Designing a minibinder against a dUTPase-like protein

A leucine on a short helix of the target, a dUTPase-like domain-containing protein, sits at the centre of a hydrophobic patch bordered by strands and charged loops. The binder is a helical miniprotein of 78 residues. All structures and binding effects here are computed, not measured.

Target sequence: MNEKINVNPMIVRKLGLVKFGKYTEIQQVGIDLTIAEDVYLKHSEHKAVRLNEIVSVPDEMFALIFSRSTFNRQGILITSTVFEPGWRGIPTVSIYNLSGVDISIVKDTRIAQIIFFKADAASVYNGQYQNQFLEGENEK

Starting binder: NKFAEEIERKIPMFYNILKASLRYKYPDLDEDDQRSIAEAVIAEAMANVDSYKNEDEMVDDMAKLLKRYYREWRRRNQ

Computed backbone of the complex, before any changes:
């Protein structure tokens, strides 16, 4: 039995698990996600920032977001969390400026990569961040 | 056919992906309608499985079927 651990990012795109914006970019094993607003960080500062993309995590899957190496090499740490089965929303990531200088990151910069994985899960997500930043979803 | 057998093993994965897509794209669907549409897309894709050159072509068709089945559902439920 030949089983892959990630979900092919072309399937993720074509079947709409991630809503692509203009600068969202498919990569070899995942999808680069983009920052929703300009961010300015003094040295040693950190901020939680919103991404542009809507993400929908299937049952029996989870997703992880990893920082891009370009930022890591500059001393800019971008941290993620586990996106559990059944979660839907717009992700937030934390950016820590450990570079020794003040930095700016412009809107729509590709800052992190999401990868979807098959899950052996204890349960489906039912927490408080369901539908995060999807304000129009509850209005008709 | 070896492609068809490979796809049959992936049906649970595609089913969950299609439901997650419908959940986000078409919020007027309830869970029962999400399941029904996902099942219909899979059933039609599997009925046509011998006509696809590869998985990528099947996924392209699934994306079109999703939209078509939702439009048909919407007409019935306006």
């Amino acid at each position: 039995m030949n089983e892959k651990i990630n979900v092919n990012p072309m399937i993720v795109r074509k079947l709409g698990l991630v809503k692509f914006g203009k600068y969202t970019e498919i990569q070899q094993v995942g999808i680069d996600l983009t920052i929703a607003e300009d961010v300015y960080l003094k040295h040693s500062e950190h901020k939680a920032v919103r991404l542009n993309e809507i993400v929908s995590v299937p049952d029996e899957m989870f997703a992880l977001i990893f920082s891009r190496s370009t930022f890591n090499r500059q001393g800019i740490l971008i941290t993620s969390t586990v996106f559990e089965p059944g979660w839907r929303g717009i992700p937030t990531v934390s950016i820590y400026n450990l570079s020794g200088v003040d930095i700016s990151i412009v809107k729509d910069t590709r800052i992190a990569q999401i990868i979807f994985f098959k899950a052996d899960a204890a349960s489906v997500y039912n927490g408080q961040y369901q539908n995060q930043f999807l304000e129009g979803e509850n209005e008709k | 056919n070896k492609f068809a057998e490979e796809i049959e093993r992936k049906i649970p994965m595609f089913y969950n992906i299609l439901k997650a897509s419908l959940r986000y794209k078409y919020p007027d669907l309830d869970e029962d309608d999400q399941r029904s549409i996902a099942e219909a897309v899979i059933a039609e894709a599997m009925a046509n499985v011998d006509s696809y050159k590869n998985e990528d072509e099947m996924v392209d068709d699934m994306a079109k079927l999703l939209k078509r089945y939702y439009r048909e559902w919407r007409r019935r439920n306006q």

That leucine is target L15; residues not marked as the target's belong to the binder. F14, I17 and L18 on helix 1 surround it, together with V59 on helix 3. Helix 1 also runs past target D59, S56 and R88, while D56 and D60 on helix 3 form salt bridges with target K14. This design begins as the current lead.

The first mutant is S21A/E55L. S21 hydrogen-bonds to the backbone of target L15, and E55 grazes target I11. Predicted affinity is lower. L55 rests against target M10, but A21 only brushes target L15 and L17. The lost hydroxyl is a likely cost, though neither edit is tested alone.

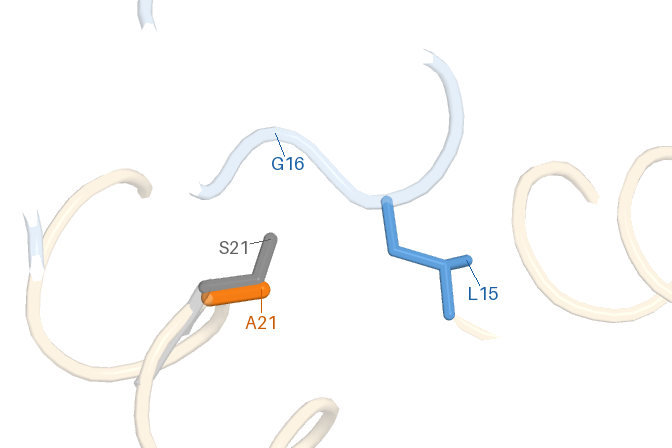
S21A beside target L15 and G16, with the old side chain gray, the new one orange and target residues blue. Each close-up shows one of several predicted models, with close polar atoms joined by dashes; a bond that most other predictions lack is treated as absent in the text.

I17A/E55P changes the isoleucine lying against target L15, L17 and M61, along with the peripheral E55. It ranks far lower, and no reliable binding arrangement emerges. Alanine probably leaves the hydrophobic patch underfilled, and proline may distort helix 3.

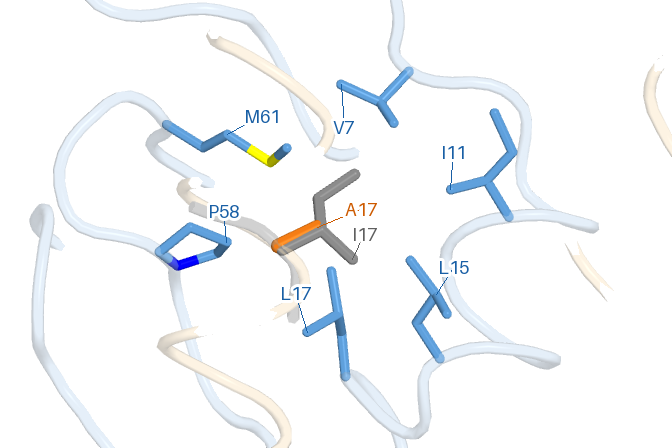
I17A among target I11, L15, L17 and M61.

In P27I/D60Y, the loop proline has only faint contact with target E137, while D60 pairs with target K14. The mutant is predicted to bind much more weakly. I27 reaches target N138 and Y60 covers target M10, I11 and K14, but the binder shifts, and M13 and F14 lose their hydrophobic partners. The new contacts apparently cannot repay those losses and the missing salt bridge.

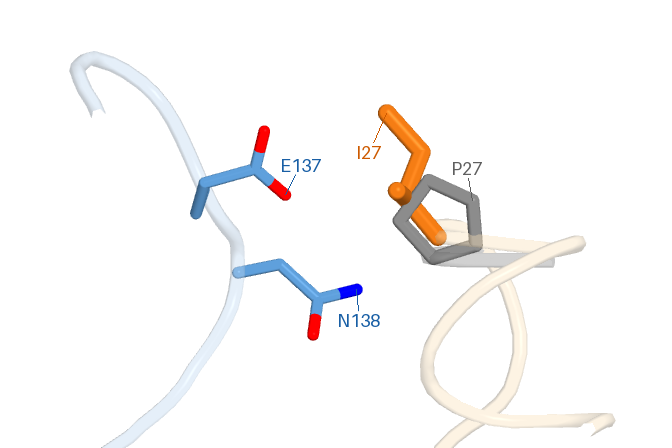
P27I near target E137 and N138, with the old binder laid onto the new pose.

Y24L/D56E edits a tyrosine touching target K19, I54, S56 and R88, and an aspartate paired with target K14. Predicted affinity is much higher, and this becomes the current lead. L24 settles against target L17, V18, I54, V55 and S56, while E56 keeps the salt bridge and also reaches target M10. Leucine may fit the strand's edge better, and glutamate's extra methylene may add packing; their shares cannot be separated.

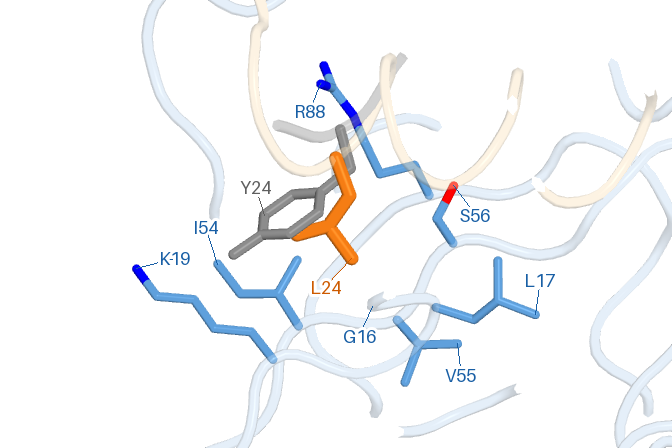
Y24L with target L17, K19, I54, V55, S56 and R88.

L24D/P27D/D28N/L29N replaces that leucine and three loop residues, of which only P27 even grazes the target, at R88. This mutant ranks lower. D24 hydrogen-bonds to target S56 and forms a salt bridge with target R88, while the loop makes no lasting contact. These polar gains seem not to offset the loss of leucine's packing and of A20's backbone hydrogen bond to target S56.

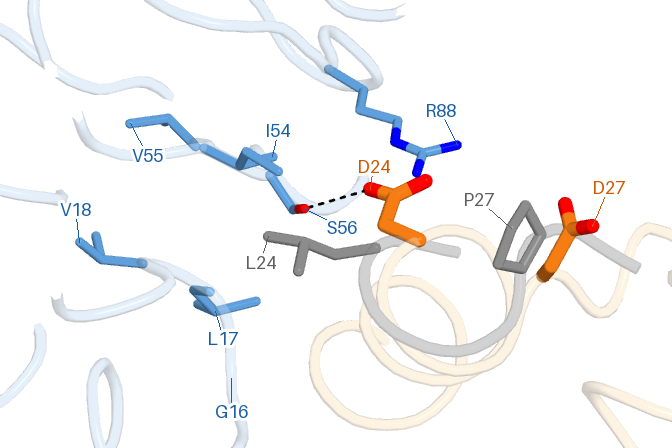
L24D and P27D with target I54, V55, S56 and R88.

F14V/I17V/L24S/E55V alters two residues covering target I11 and L15, the leucine beside target V55, and the lightly engaged E55. It is predicted to weaken binding greatly, and the binder cannot be placed with confidence. Shrinking three packing side chains at once plausibly removes too much hydrophobic surface.

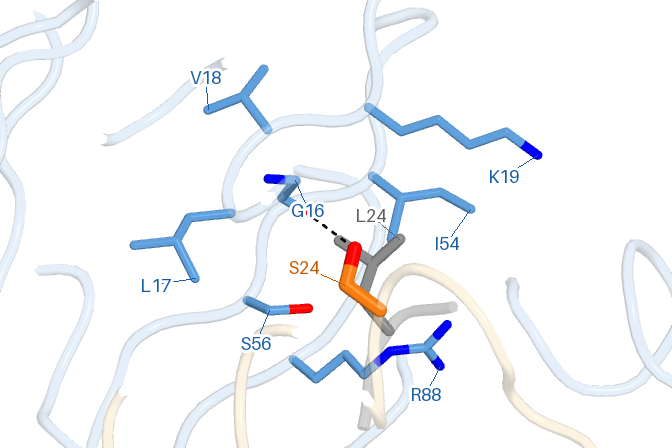
L24S near target L17, V18, I54 and S56.

In F3L/L66R, F3 has no stable target partner and L66, on helix 3, just reaches target L15. Predicted affinity is lower. R66 donates a hydrogen bond to the backbone of target L15, but F14 loses that residue and L24 loses target L17 and V55. Looser packing may outweigh the new bond, or F3L may affect the binder's own fold.

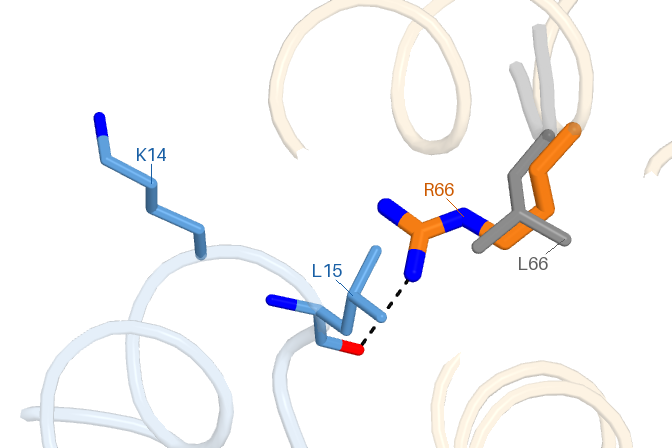
L66R beside target K14 and L15.

I17K/S21A/R23I/E56R edits I17 on the hydrophobic patch, S21 and R23, which hydrogen-bond to the backbones of target L15 and G86, and E56, paired with target K14. It ranks far lower, with no dependable complex. Burying a lysine and setting arginine against a positive target residue are both likely penalties, on top of two lost hydrogen-bonding side chains.

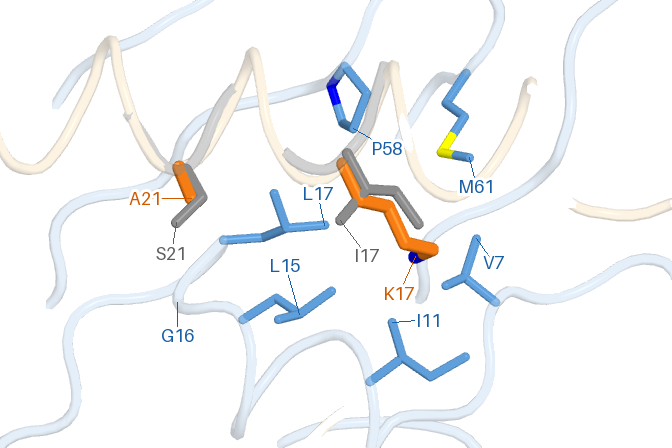
I17K and S21A near target I11, L15, L17 and M61, with the mutant laid onto the earlier design's pose.

Next comes A20T/R23K/L24Y/D30S. A20 sits against target S56 and P58, R23 bonds to target G86 and R88, L24 lies along target I54 to S56, and loop residue D30 has no steady partner. Predicted affinity is about unchanged, and the current lead stays. T20 touches target L17 and P58, K23 disengages, and Y24 leans on target S56 and R88. Tyrosine's return without a net cost cautions against crediting the earlier gain to leucine alone.

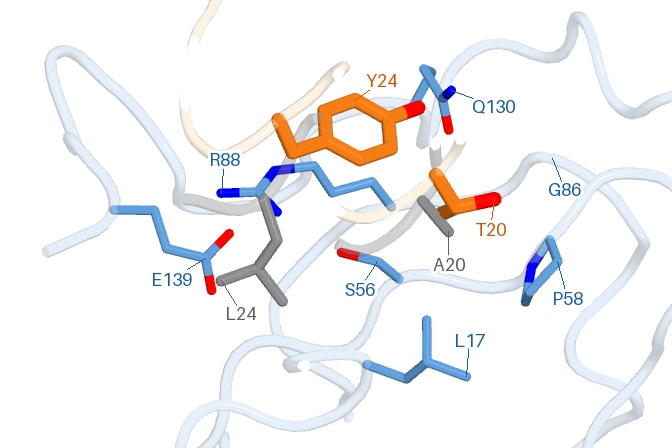
L24Y and A20T with target L17, S56, P58 and R88.

F14I/D28R/V59Q/M62W changes F14 over target I11 and L15, V59 against target M10, I11, K14 and L15, M62 at the fringe of target L15, and the unengaged D28. The mutant is predicted to bind far more weakly, and its placement is uncertain. A polar glutamine probably suits this greasy surface poorly, and tryptophan may crowd the helices.

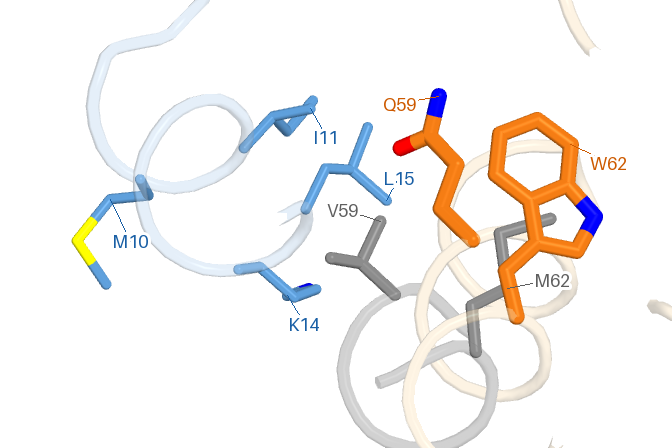
V59Q and M62W facing target M10, I11, K14 and L15.

L24Q/E55V replaces the leucine along target I54 to S56 and the glutamate skimming target I11. It ranks about level with the current lead and is not kept. Q24 hydrogen-bonds to target R88 and to the backbones of target G16, L17 and I54, while V55 stays marginal. Exposed backbone here seems to let a neutral amide trade some packing for hydrogen bonds.

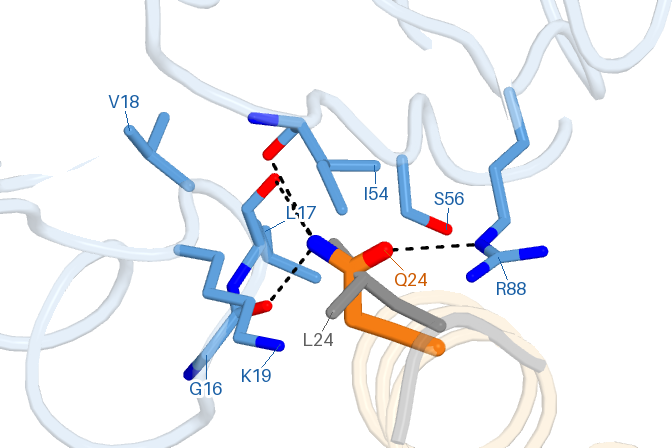
L24Q among target G16, L17, I54, S56 and R88.

In M13Y/A20Y/D28N/D60Y, M13 starts against target M61, A20 against target S56 and P58, and D60 against target K14; D28 has no partner. Predicted affinity is much lower. Y13 meets target E60 and K118, Y20 spreads over target L17 and S56 to P58, and Y60 packs without a salt bridge. As in the earlier D60Y mutant, the binder shifts and F14 leaves target I11 and L15, suggesting that added bulk unseats it.

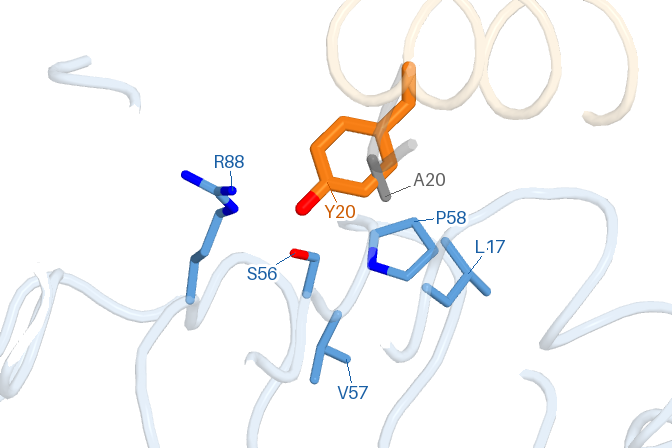
A20Y against target L17, S56, V57 and P58.

A20T/D30S repeats two earlier edits, at the alanine beside target S56 and P58 and at the unengaged loop aspartate. The pair ranks far lower. T20 adds contact with target L17, but N16 loses its packing on target D59, K19 its salt bridge there, and I17 its contact with target I11. Branched threonine may nudge helix 1 out of place. Yet the same losses carry no net penalty when R23K/L24Y is also present, so context matters in a way the contacts do not explain.

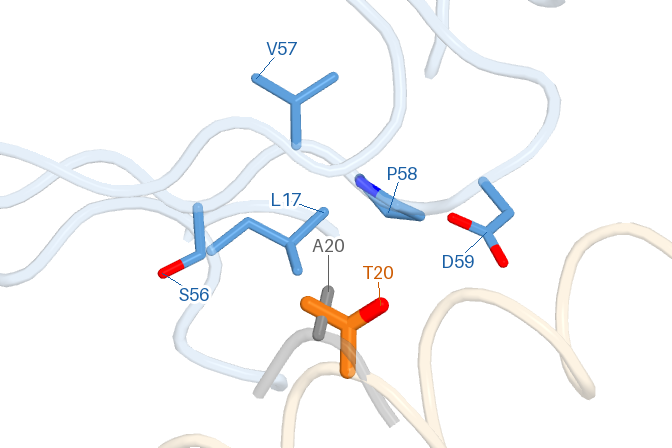
A20T beside target L17, S56, P58 and D59.

E6H/N16L/R23K/A63D edits the noncontacting E6, N16 on target D59, R23 at target G86 and R88, and A63, which lightly touches target K14 and L15. It is predicted to weaken binding sharply. L16 lies on target D59 and E60, and K23 keeps arginine's hydrogen bonds, but K19 loses its salt bridge. A leucine amid acids and an aspartate near target L15 are both plausible mismatches.

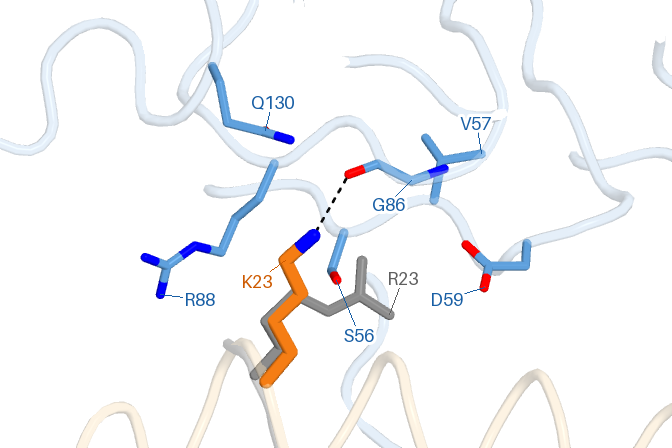
R23K near target D59, G86 and R88.

In K10E/F14Y/L22S/L66R, K10 and L22 lack lasting contacts, F14 covers target I11 and L15, and L66 grazes target L15. The mutant is predicted to bind more tightly and becomes the current lead. E10 forms a salt bridge with target K118, Y14 retains target I11, S22 stays free, and R66 again bonds to the backbone of target L15. The charge reversal is an attractive explanation, since L66R also appears in a lower-ranked mutant, but no edit is isolated.

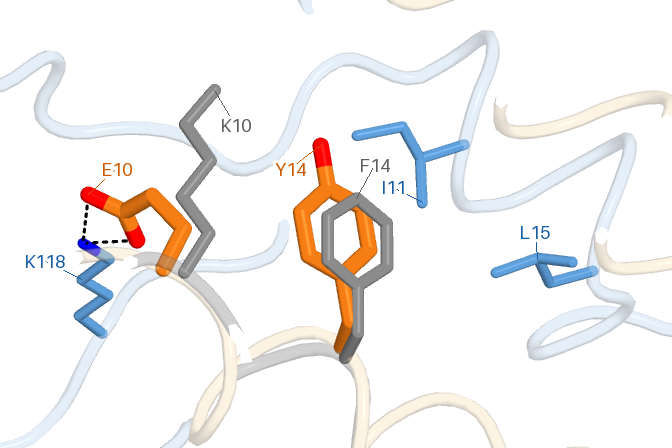
F14Y and K10E with target I11, L15 and K118.

N16M/I17F replaces an asparagine hydrogen-bonded to the backbone of target D59 and the isoleucine touching target I11, L15, L17 and M61. Predicted affinity is far lower, with no trustworthy binding geometry. Methionine cannot supply the amide's hydrogen bond, and phenylalanine may be too large for the space isoleucine fills.

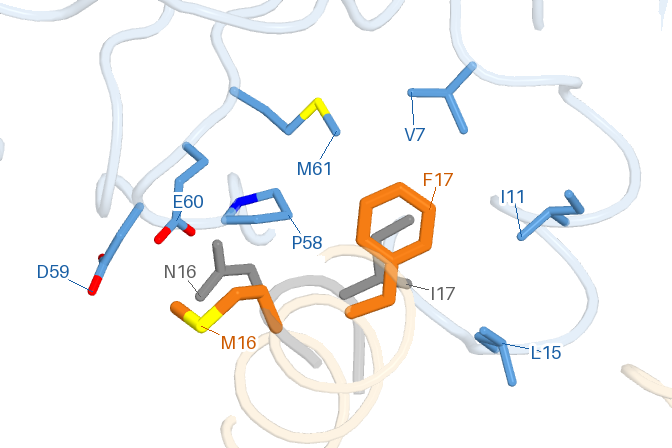
I17F and N16M near target I11, L15, D59 and M61.

E6K/A20L/L24Y/E56D changes the free E6, A20 at target S56 and P58, L24 on target I54 to S56 and R88, and E56 on target M10 and K14. It ranks much lower. L20 contacts target S56 to P58 without the backbone hydrogen bond, Y24 holds only target S56 and R88, and D56 keeps the salt bridge. N16 moves off target D59 and I17 off target I11, perhaps because bulk at position 20 displaces helix 1, though the two reversions may contribute.

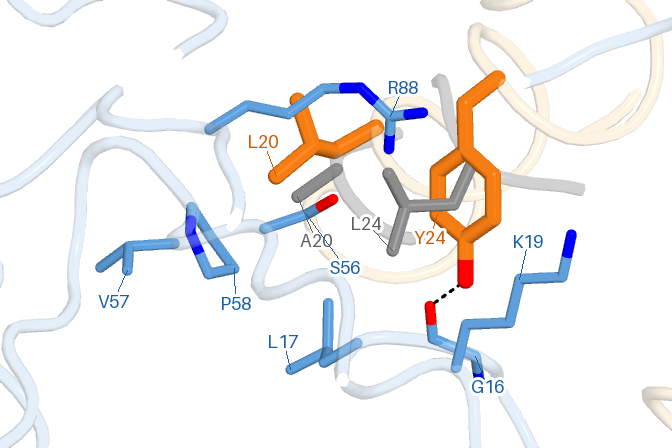
L24Y and A20L with target S56, V57, P58 and R88.

The best design overall carries K10E/F14Y/L22S/Y24L/D56E/L66R. It has a confidently modelled interface and is predicted to bind much more tightly than the start.

Final binder: NKFAEEIEREIPMYYNILKASSRLKYPDLDEDDQRSIAEAVIAEAMANVDSYKNEEEMVDDMAKLRKRYYREWRRRNQ

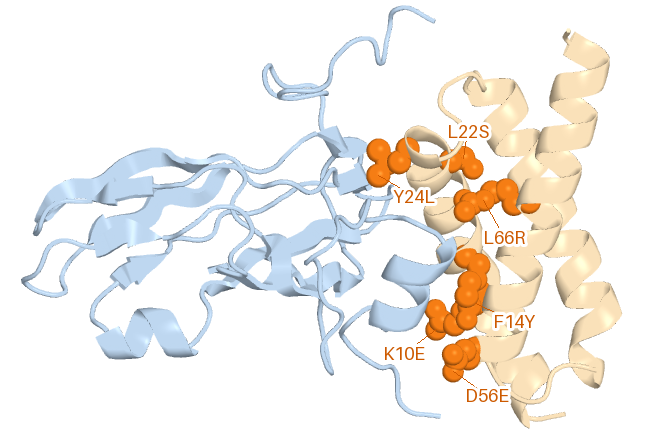
The whole final complex, with the target pale blue, the binder pale orange and side chains that differ from the start as orange spheres.

The predictions favor a binder that covers the patch around target I11 and L15 with closely fitted side chains: isoleucine at 17, leucine at 18, valine at 59 and an aromatic ring at 14. Along helix 1 they favor a small alanine at 20, with N16 and S21 hydrogen-bonding to the target's backbone, as R23 and helix 3's R66 also do in the best design. Position 24 is more permissive, taking leucine or, alongside other edits, glutamine or tyrosine. At the rim, acids at 56 and 60 suit target K14, and an acid at 10 suits target K118. Because the edits come in groups, these preferences are inferences, but the predictions argue against resizing or charging position 17, adding bulk at 20, making 59 polar, or giving up either acid facing target K14.